Mutations in a minibinder against PTS galactitol transporter subunit IIB

The target was PTS galactitol transporter subunit IIB from an Actinomycetes bacterium.

Target sequence: MNTEKNRKKKILCSCGTGIASCSFISSEIEKLLAENGVDAEIIKCRMSDINDYCRKVDLIISTAQLPPSIDKTKISGIPFITGNNLEETKEEILKFFGK

Starting binder sequence: SAAEERRNRAILARNKRLIAHFKRELLKGDADVARELRILIGLTVKLNPRLTKAVISEIASALEDMYRDVTKEIDDPRMKSELQKAIAILRARQ

A model of the two together, with the target as the first chain:
């Protein structure tokens, strides 16, 4: 019998600008999670693939507008690039994980 | 104000980390990474209209240093053009 622990939560990171942007943002998110004892998986995808992945994750962090059909919690990734509203964004992410 | 000065310094530090990250990616030779950086620099300038000229100049200098380091290793006209555009965005603002 396959007995599972509580499922590890997944974050979808998607950036309209490209893969280097996405790797930067995901690295910044990993640092935030590690500093706060949050164990989550970060999955990266192209914006064109987001509909394929959105059902498989718990939280979306994106630098671009999402299609209105996506019914998933979304937090903007732009603050990780610009630094504008960054602390508020970090708090919102941590709140999602109960911290 | 002290709060605004702290915000400006935090943005500077973040952009230095961004530039360091992109330097590592650029050294893999992909000119599309330079386009990404130009876009992100433009976004930073657009969304932070109250950055001081001193901070803008420091970001520009860091980007110019990275440009020199990368272009010593990689001779790619598209990469050079995109990085020069990113520098120009910052220098127009200072």

All structures and outcomes here were computed predictions, and none was checked by experiment.

In round 1, giving the binder R35D left predicted binding about the same. Arg35, on the binder's second helix, had hydrogen-bonded to the backbone of target Thr17, whereas aspartate made no lasting contact, so that bond appeared dispensable. The starting sequence remained the working design.

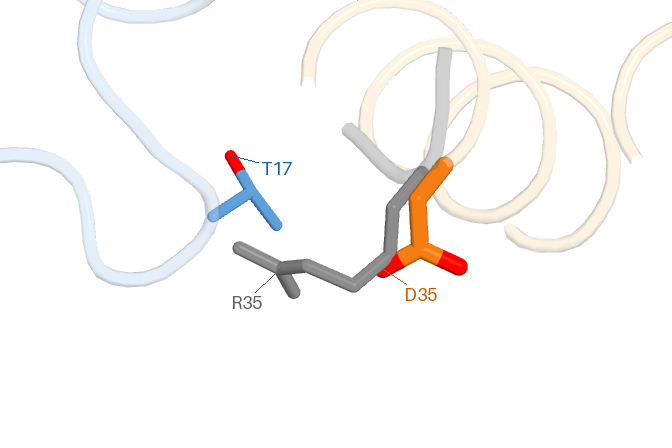
R35D beside target Thr17, with the old side chain in gray, the new one in orange and the target in blue. In every panel, a dashed line is a polar contact in that particular model; the text follows the consensus of the predictions, so the two can differ.

In round 2, E25N seemed to leave predicted affinity intact and was not kept. On the binder's first helix, asparagine rested against target Ala20 as glutamate had, suggesting that this contact needed no negative charge.

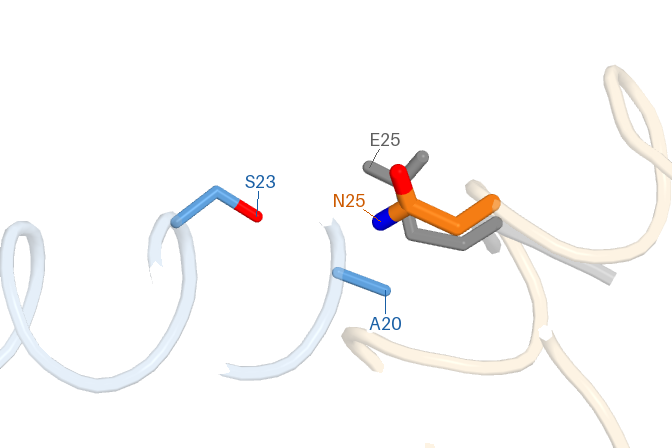
E25N with target Ala20 and Ser23.

When we introduced R35N in round 3, we saw steady binding in the prediction. Like aspartate, asparagine gave up the hydrogen bond to target Thr17. Positive, negative and neutral side chains had thus fared alike here, and Arg35 stayed.

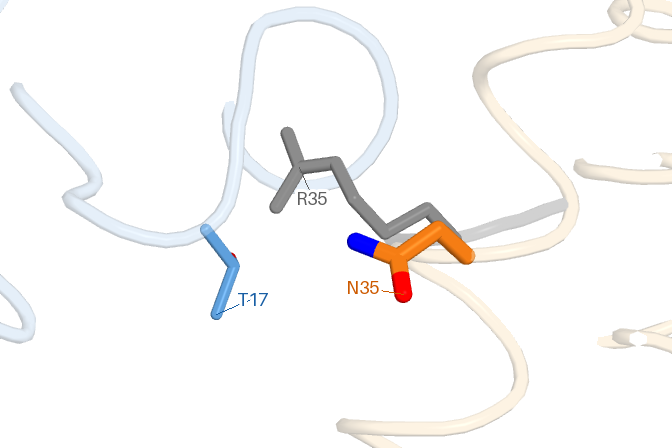
R35N with target Thr17.

When L47N was introduced in round 4, the modelled complex was tighter, and the mutation entered the working design. At the end of the second helix, both residues lay against target Thr82 and made a backbone hydrogen bond to target Asn84. Meanwhile, binder Arg14 lost its salt bridge to target Glu28, its contact with Leu86 and its proximity to the like-charged Lys90. These changes did not clearly explain the gain, though a polar residue may have suited the surroundings of position 47 better than leucine.

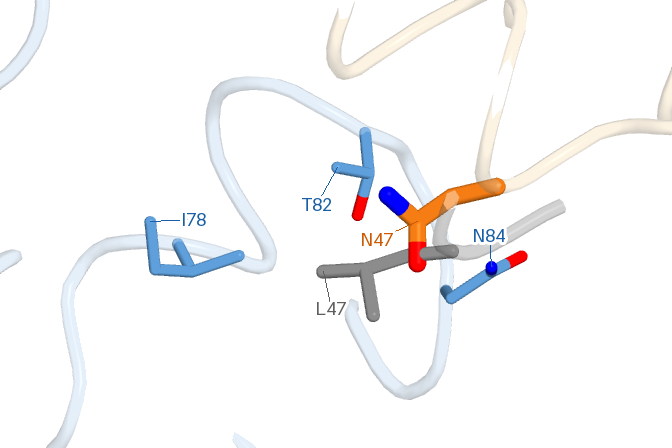
L47N with target Ile78, Thr82 and Asn84.

Evaluating D76S in round 5 suggested unchanged predicted binding, and it was set aside. Neither aspartate nor serine at this binder loop position had a persistent contact with the target.

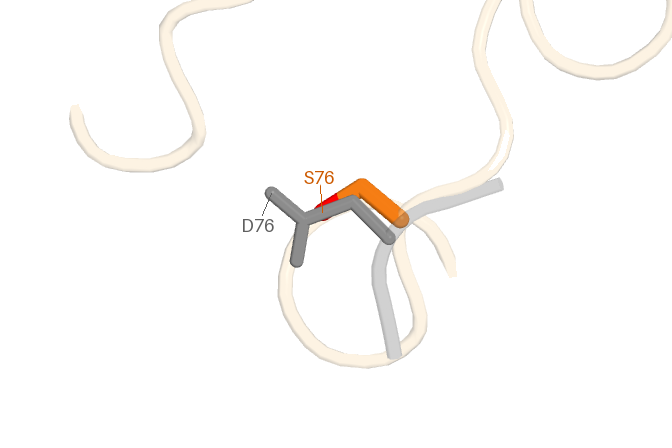
D76S, with no target residue near enough to be drawn.

Given R17N in round 6, the binder was predicted to bind worse. Arg17, on the first helix, had formed a salt bridge with target Glu28 despite the nearby positive charge of target Lys31. The shorter, neutral asparagine only grazed target Phe24. Binder Arg14 regained its contacts with target Glu28 and Leu86, but this apparently could not replace the lost charge pair. Arg17 was retained.

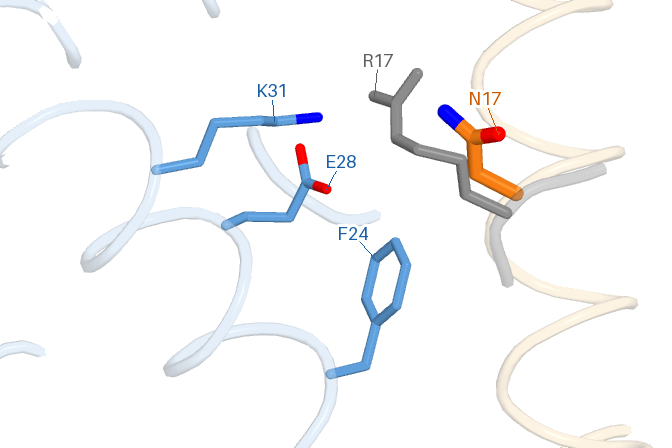
R17N with target Phe24, Glu28 and Lys31.

In round 7, F22W seemed to diminish predicted affinity sharply and was dropped. Phe22, on the first helix, had sat against target Ala20 and Ser21. Tryptophan kept those contacts and also reached target Phe24, but on the binder's second helix Ile39 lost touch with target Thr17, Leu40 with target Ser21, and Thr44 lost a hydrogen bond to the backbone of target Ile81. The larger ring may have wedged that helix away from the target.

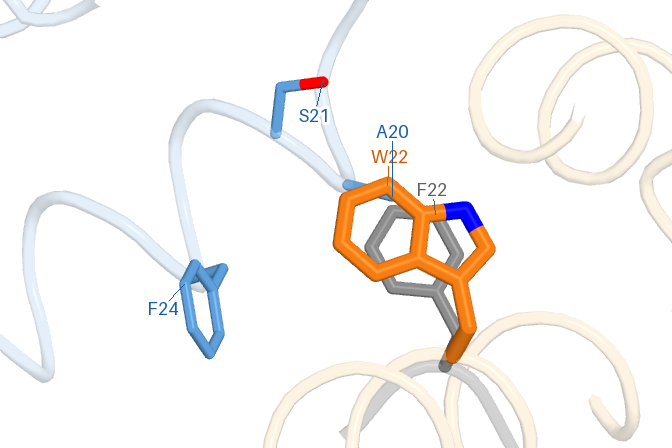
F22W with target Ala20, Ser21 and Phe24.

On introducing L40Y in round 8, we saw much looser computed binding. Leu40, on the second helix, had nestled against target Ser21 and Ile81. Tyrosine touched these and Thr17, and hydrogen-bonded to Thr17 and Ser21, while binder Arg14 regained contact with target Leu86. However, binder Thr44 lost its bond to target Ile81, and binder Asn47 came away from target Thr82. The added bulk probably cost more than the new bonds returned, and Leu40 stayed.

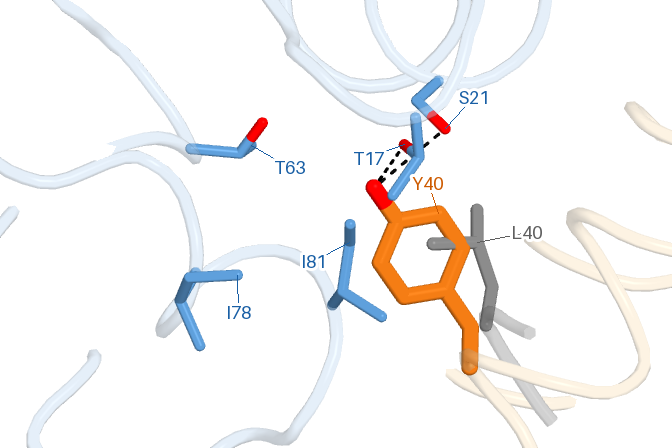
L40Y with target Thr17, Ser21, Thr63, Ile78 and Ile81.

With N47E in round 9, the modelled complex was about as tight as before, so Asn47 remained. Glutamate kept the contact with target Thr82 and the backbone bond to Asn84, and binder Leu43 also settled against Thr82. This fitted the idea that position 47 favored polarity rather than asparagine specifically.

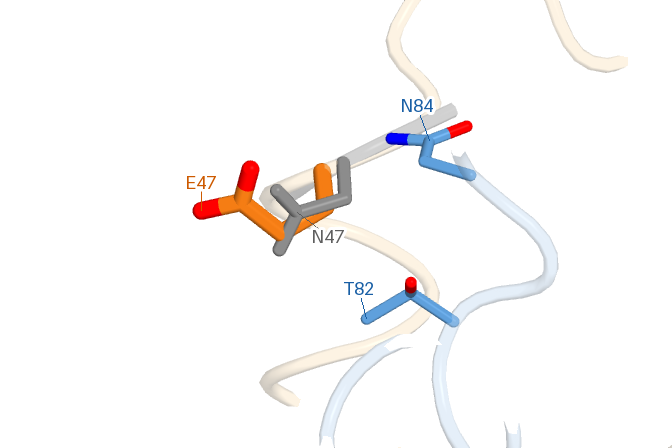
N47E with target Thr82 and Asn84.

Assessing E36Q in round 10 pointed to unchanged predicted binding, and it was not adopted. Glu36, on the second helix, lay against target Thr17, Gly18 and Ala20, where a loop led into a helix. It hydrogen-bonded to the backbone of Ala20 and Ser21 and to the Ser21 side chain. Glutamine preserved all of this, although binder Glu25 lost contact with target Ala20. Hydrogen bonding therefore seemed more important here than charge.

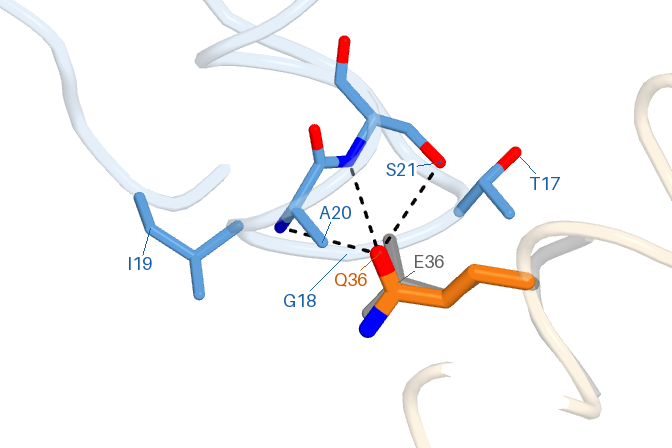
E36Q with target Thr17, Gly18, Ile19, Ala20 and Ser21.

Once given F22Q in round 11, the binder was expected to bind far worse. Glutamine only brushed target Ala20 and Ser21, which the phenylalanine ring had covered. A flexible polar side chain probably could not fill the space over these small residues, and Phe22 was kept.

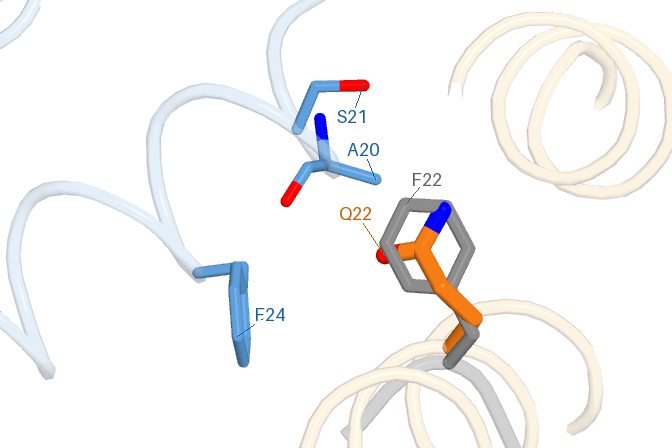
F22Q with target Ala20, Ser21 and Phe24.

In round 12, E36M appeared to reduce predicted affinity greatly and was discarded. The binder could no longer be placed reliably on the target, so no new contacts could be read. Glutamate and glutamine both offer an oxygen to the exposed backbone NH groups at the start of a helix, as at target Ala20 and Ser21. Methionine has no such side-chain oxygen, which was a likely cause.

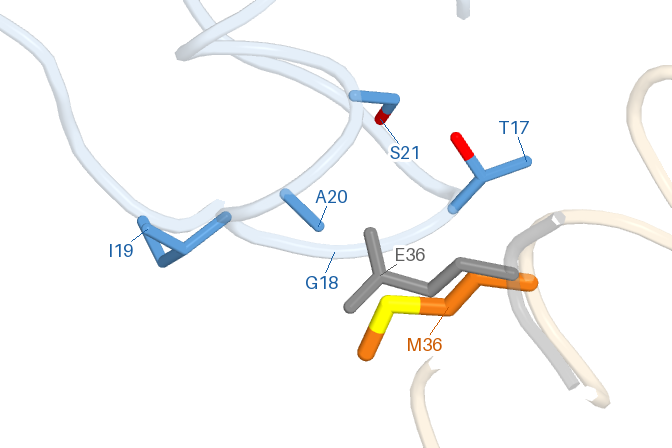
E36M with target Thr17, Gly18, Ile19, Ala20 and Ser21.

When we introduced R7N in round 13, computed binding held steady. Arg7, early in the first helix, had hydrogen-bonded to target Asn84, while asparagine found no stable partner. That bond seemed to contribute little, and the working design was unchanged.

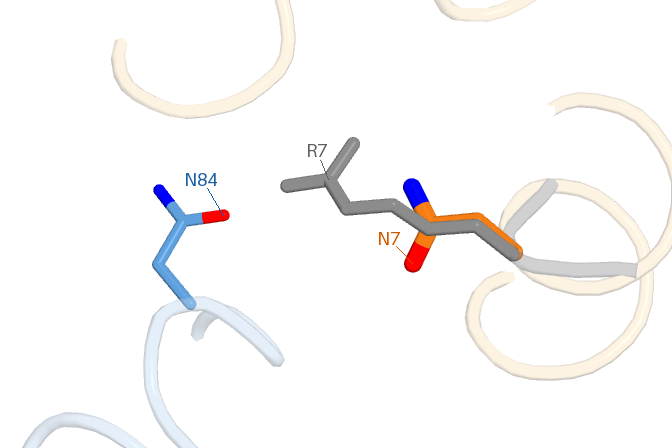
R7N with target Asn84.

When F22N was introduced in round 14, the predicted complex was far weaker, and the mutation was rejected. Where phenylalanine had lain over target Ala20 and Ser21, asparagine left the whole binding arrangement uncertain. Together with tryptophan and glutamine, this suggested that the site needed both a nonpolar surface and a close match in size.

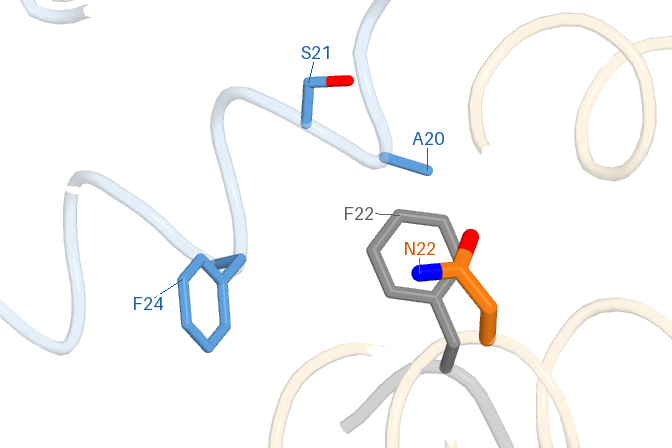
F22N with target Ala20, Ser21 and Phe24.

Evaluating N15Q in round 15 suggested better predicted binding, and it joined L47N in the working design. Asn15, on the first helix, had made no consistent target contact. Glutamine, longer by one methylene group, hydrogen-bonded to the backbone of target Ile81, while binder Thr44 lost its own bond to that residue. Binder Arg14 also recovered its salt bridge to target Glu28 and settled against Phe80 and Leu86. The extra reach plausibly drove the gain, perhaps helped by the shift in Arg14.

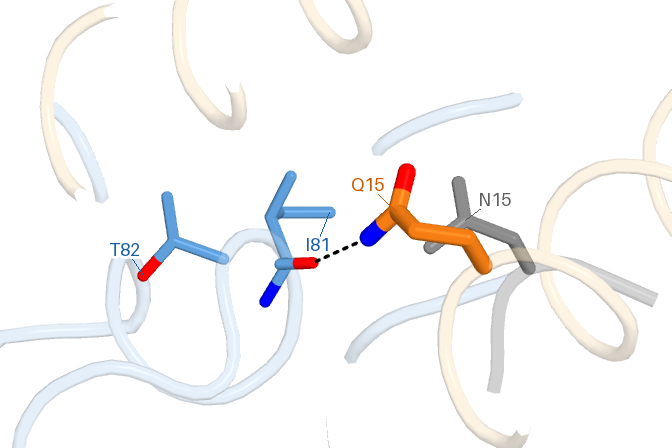
N15Q with target Ile81 and Thr82.

In round 16, R14K seemed to preserve predicted affinity and was not carried forward. On the first helix, lysine kept arginine's salt bridge to target Glu28, its contact with Phe80 and its hydrogen bond to the Phe80 backbone. It touched target Phe24 instead of Leu86 and was no longer close to Lys90. Either long, positive side chain apparently served.

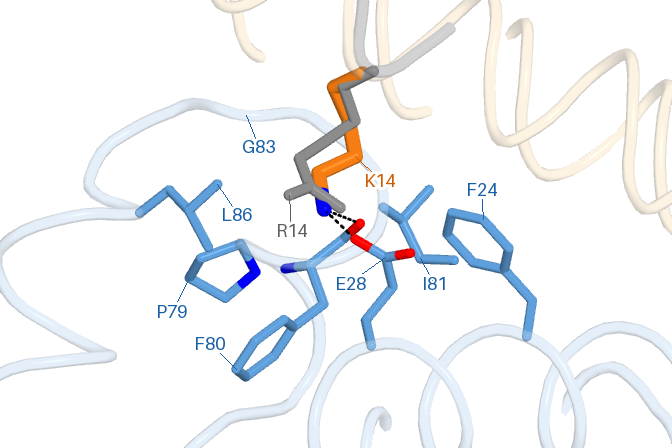
R14K among target residues including Phe24, Glu28, Phe80 and Leu86.

The best design overall carried L47N and N15Q. It was predicted to bind better than the starting binder, with a confidently modelled interface.

Final binder sequence: SAAEERRNRAILARQKRLIAHFKRELLKGDADVARELRILIGLTVKNNPRLTKAVISEIASALEDMYRDVTKEIDDPRMKSELQKAIAILRARQ

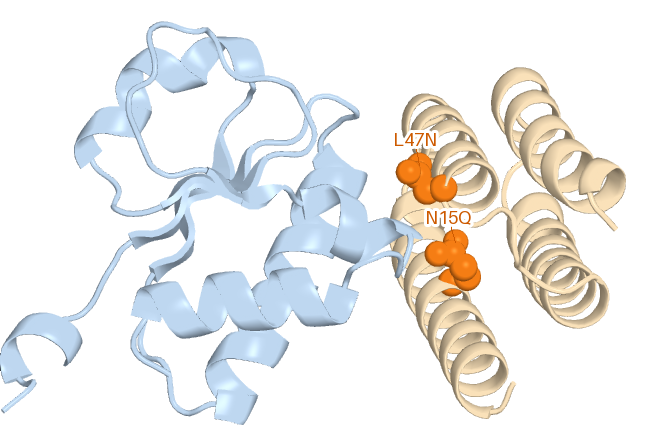
The whole final complex, with the target in pale blue, the binder in pale orange and the side chains changed by N15Q and L47N as orange spheres.

The predictions favored a binder that fitted closely around the target stretch from Thr17 to Ser21. Binder position 22 did best with phenylalanine over target Ala20 and Ser21, position 36 with a hydrogen-bond acceptor such as glutamate or glutamine, and position 40 with leucine rather than tyrosine. Facing target Glu28, they favored arginine at binder position 17 and accepted arginine or lysine at 14. Along target Ile81 to Asn84, they preferred glutamine at binder position 15, long enough to reach the backbone, and a polar asparagine or glutamate at 47.

Binder positions 7, 25, 35 and 76 tolerated the mutations tried. The changes to avoid, according to the predictions, were larger rings at 22 or 40 even where they added contacts, polar amides at 22, methionine at 36, and a short neutral side chain at 17.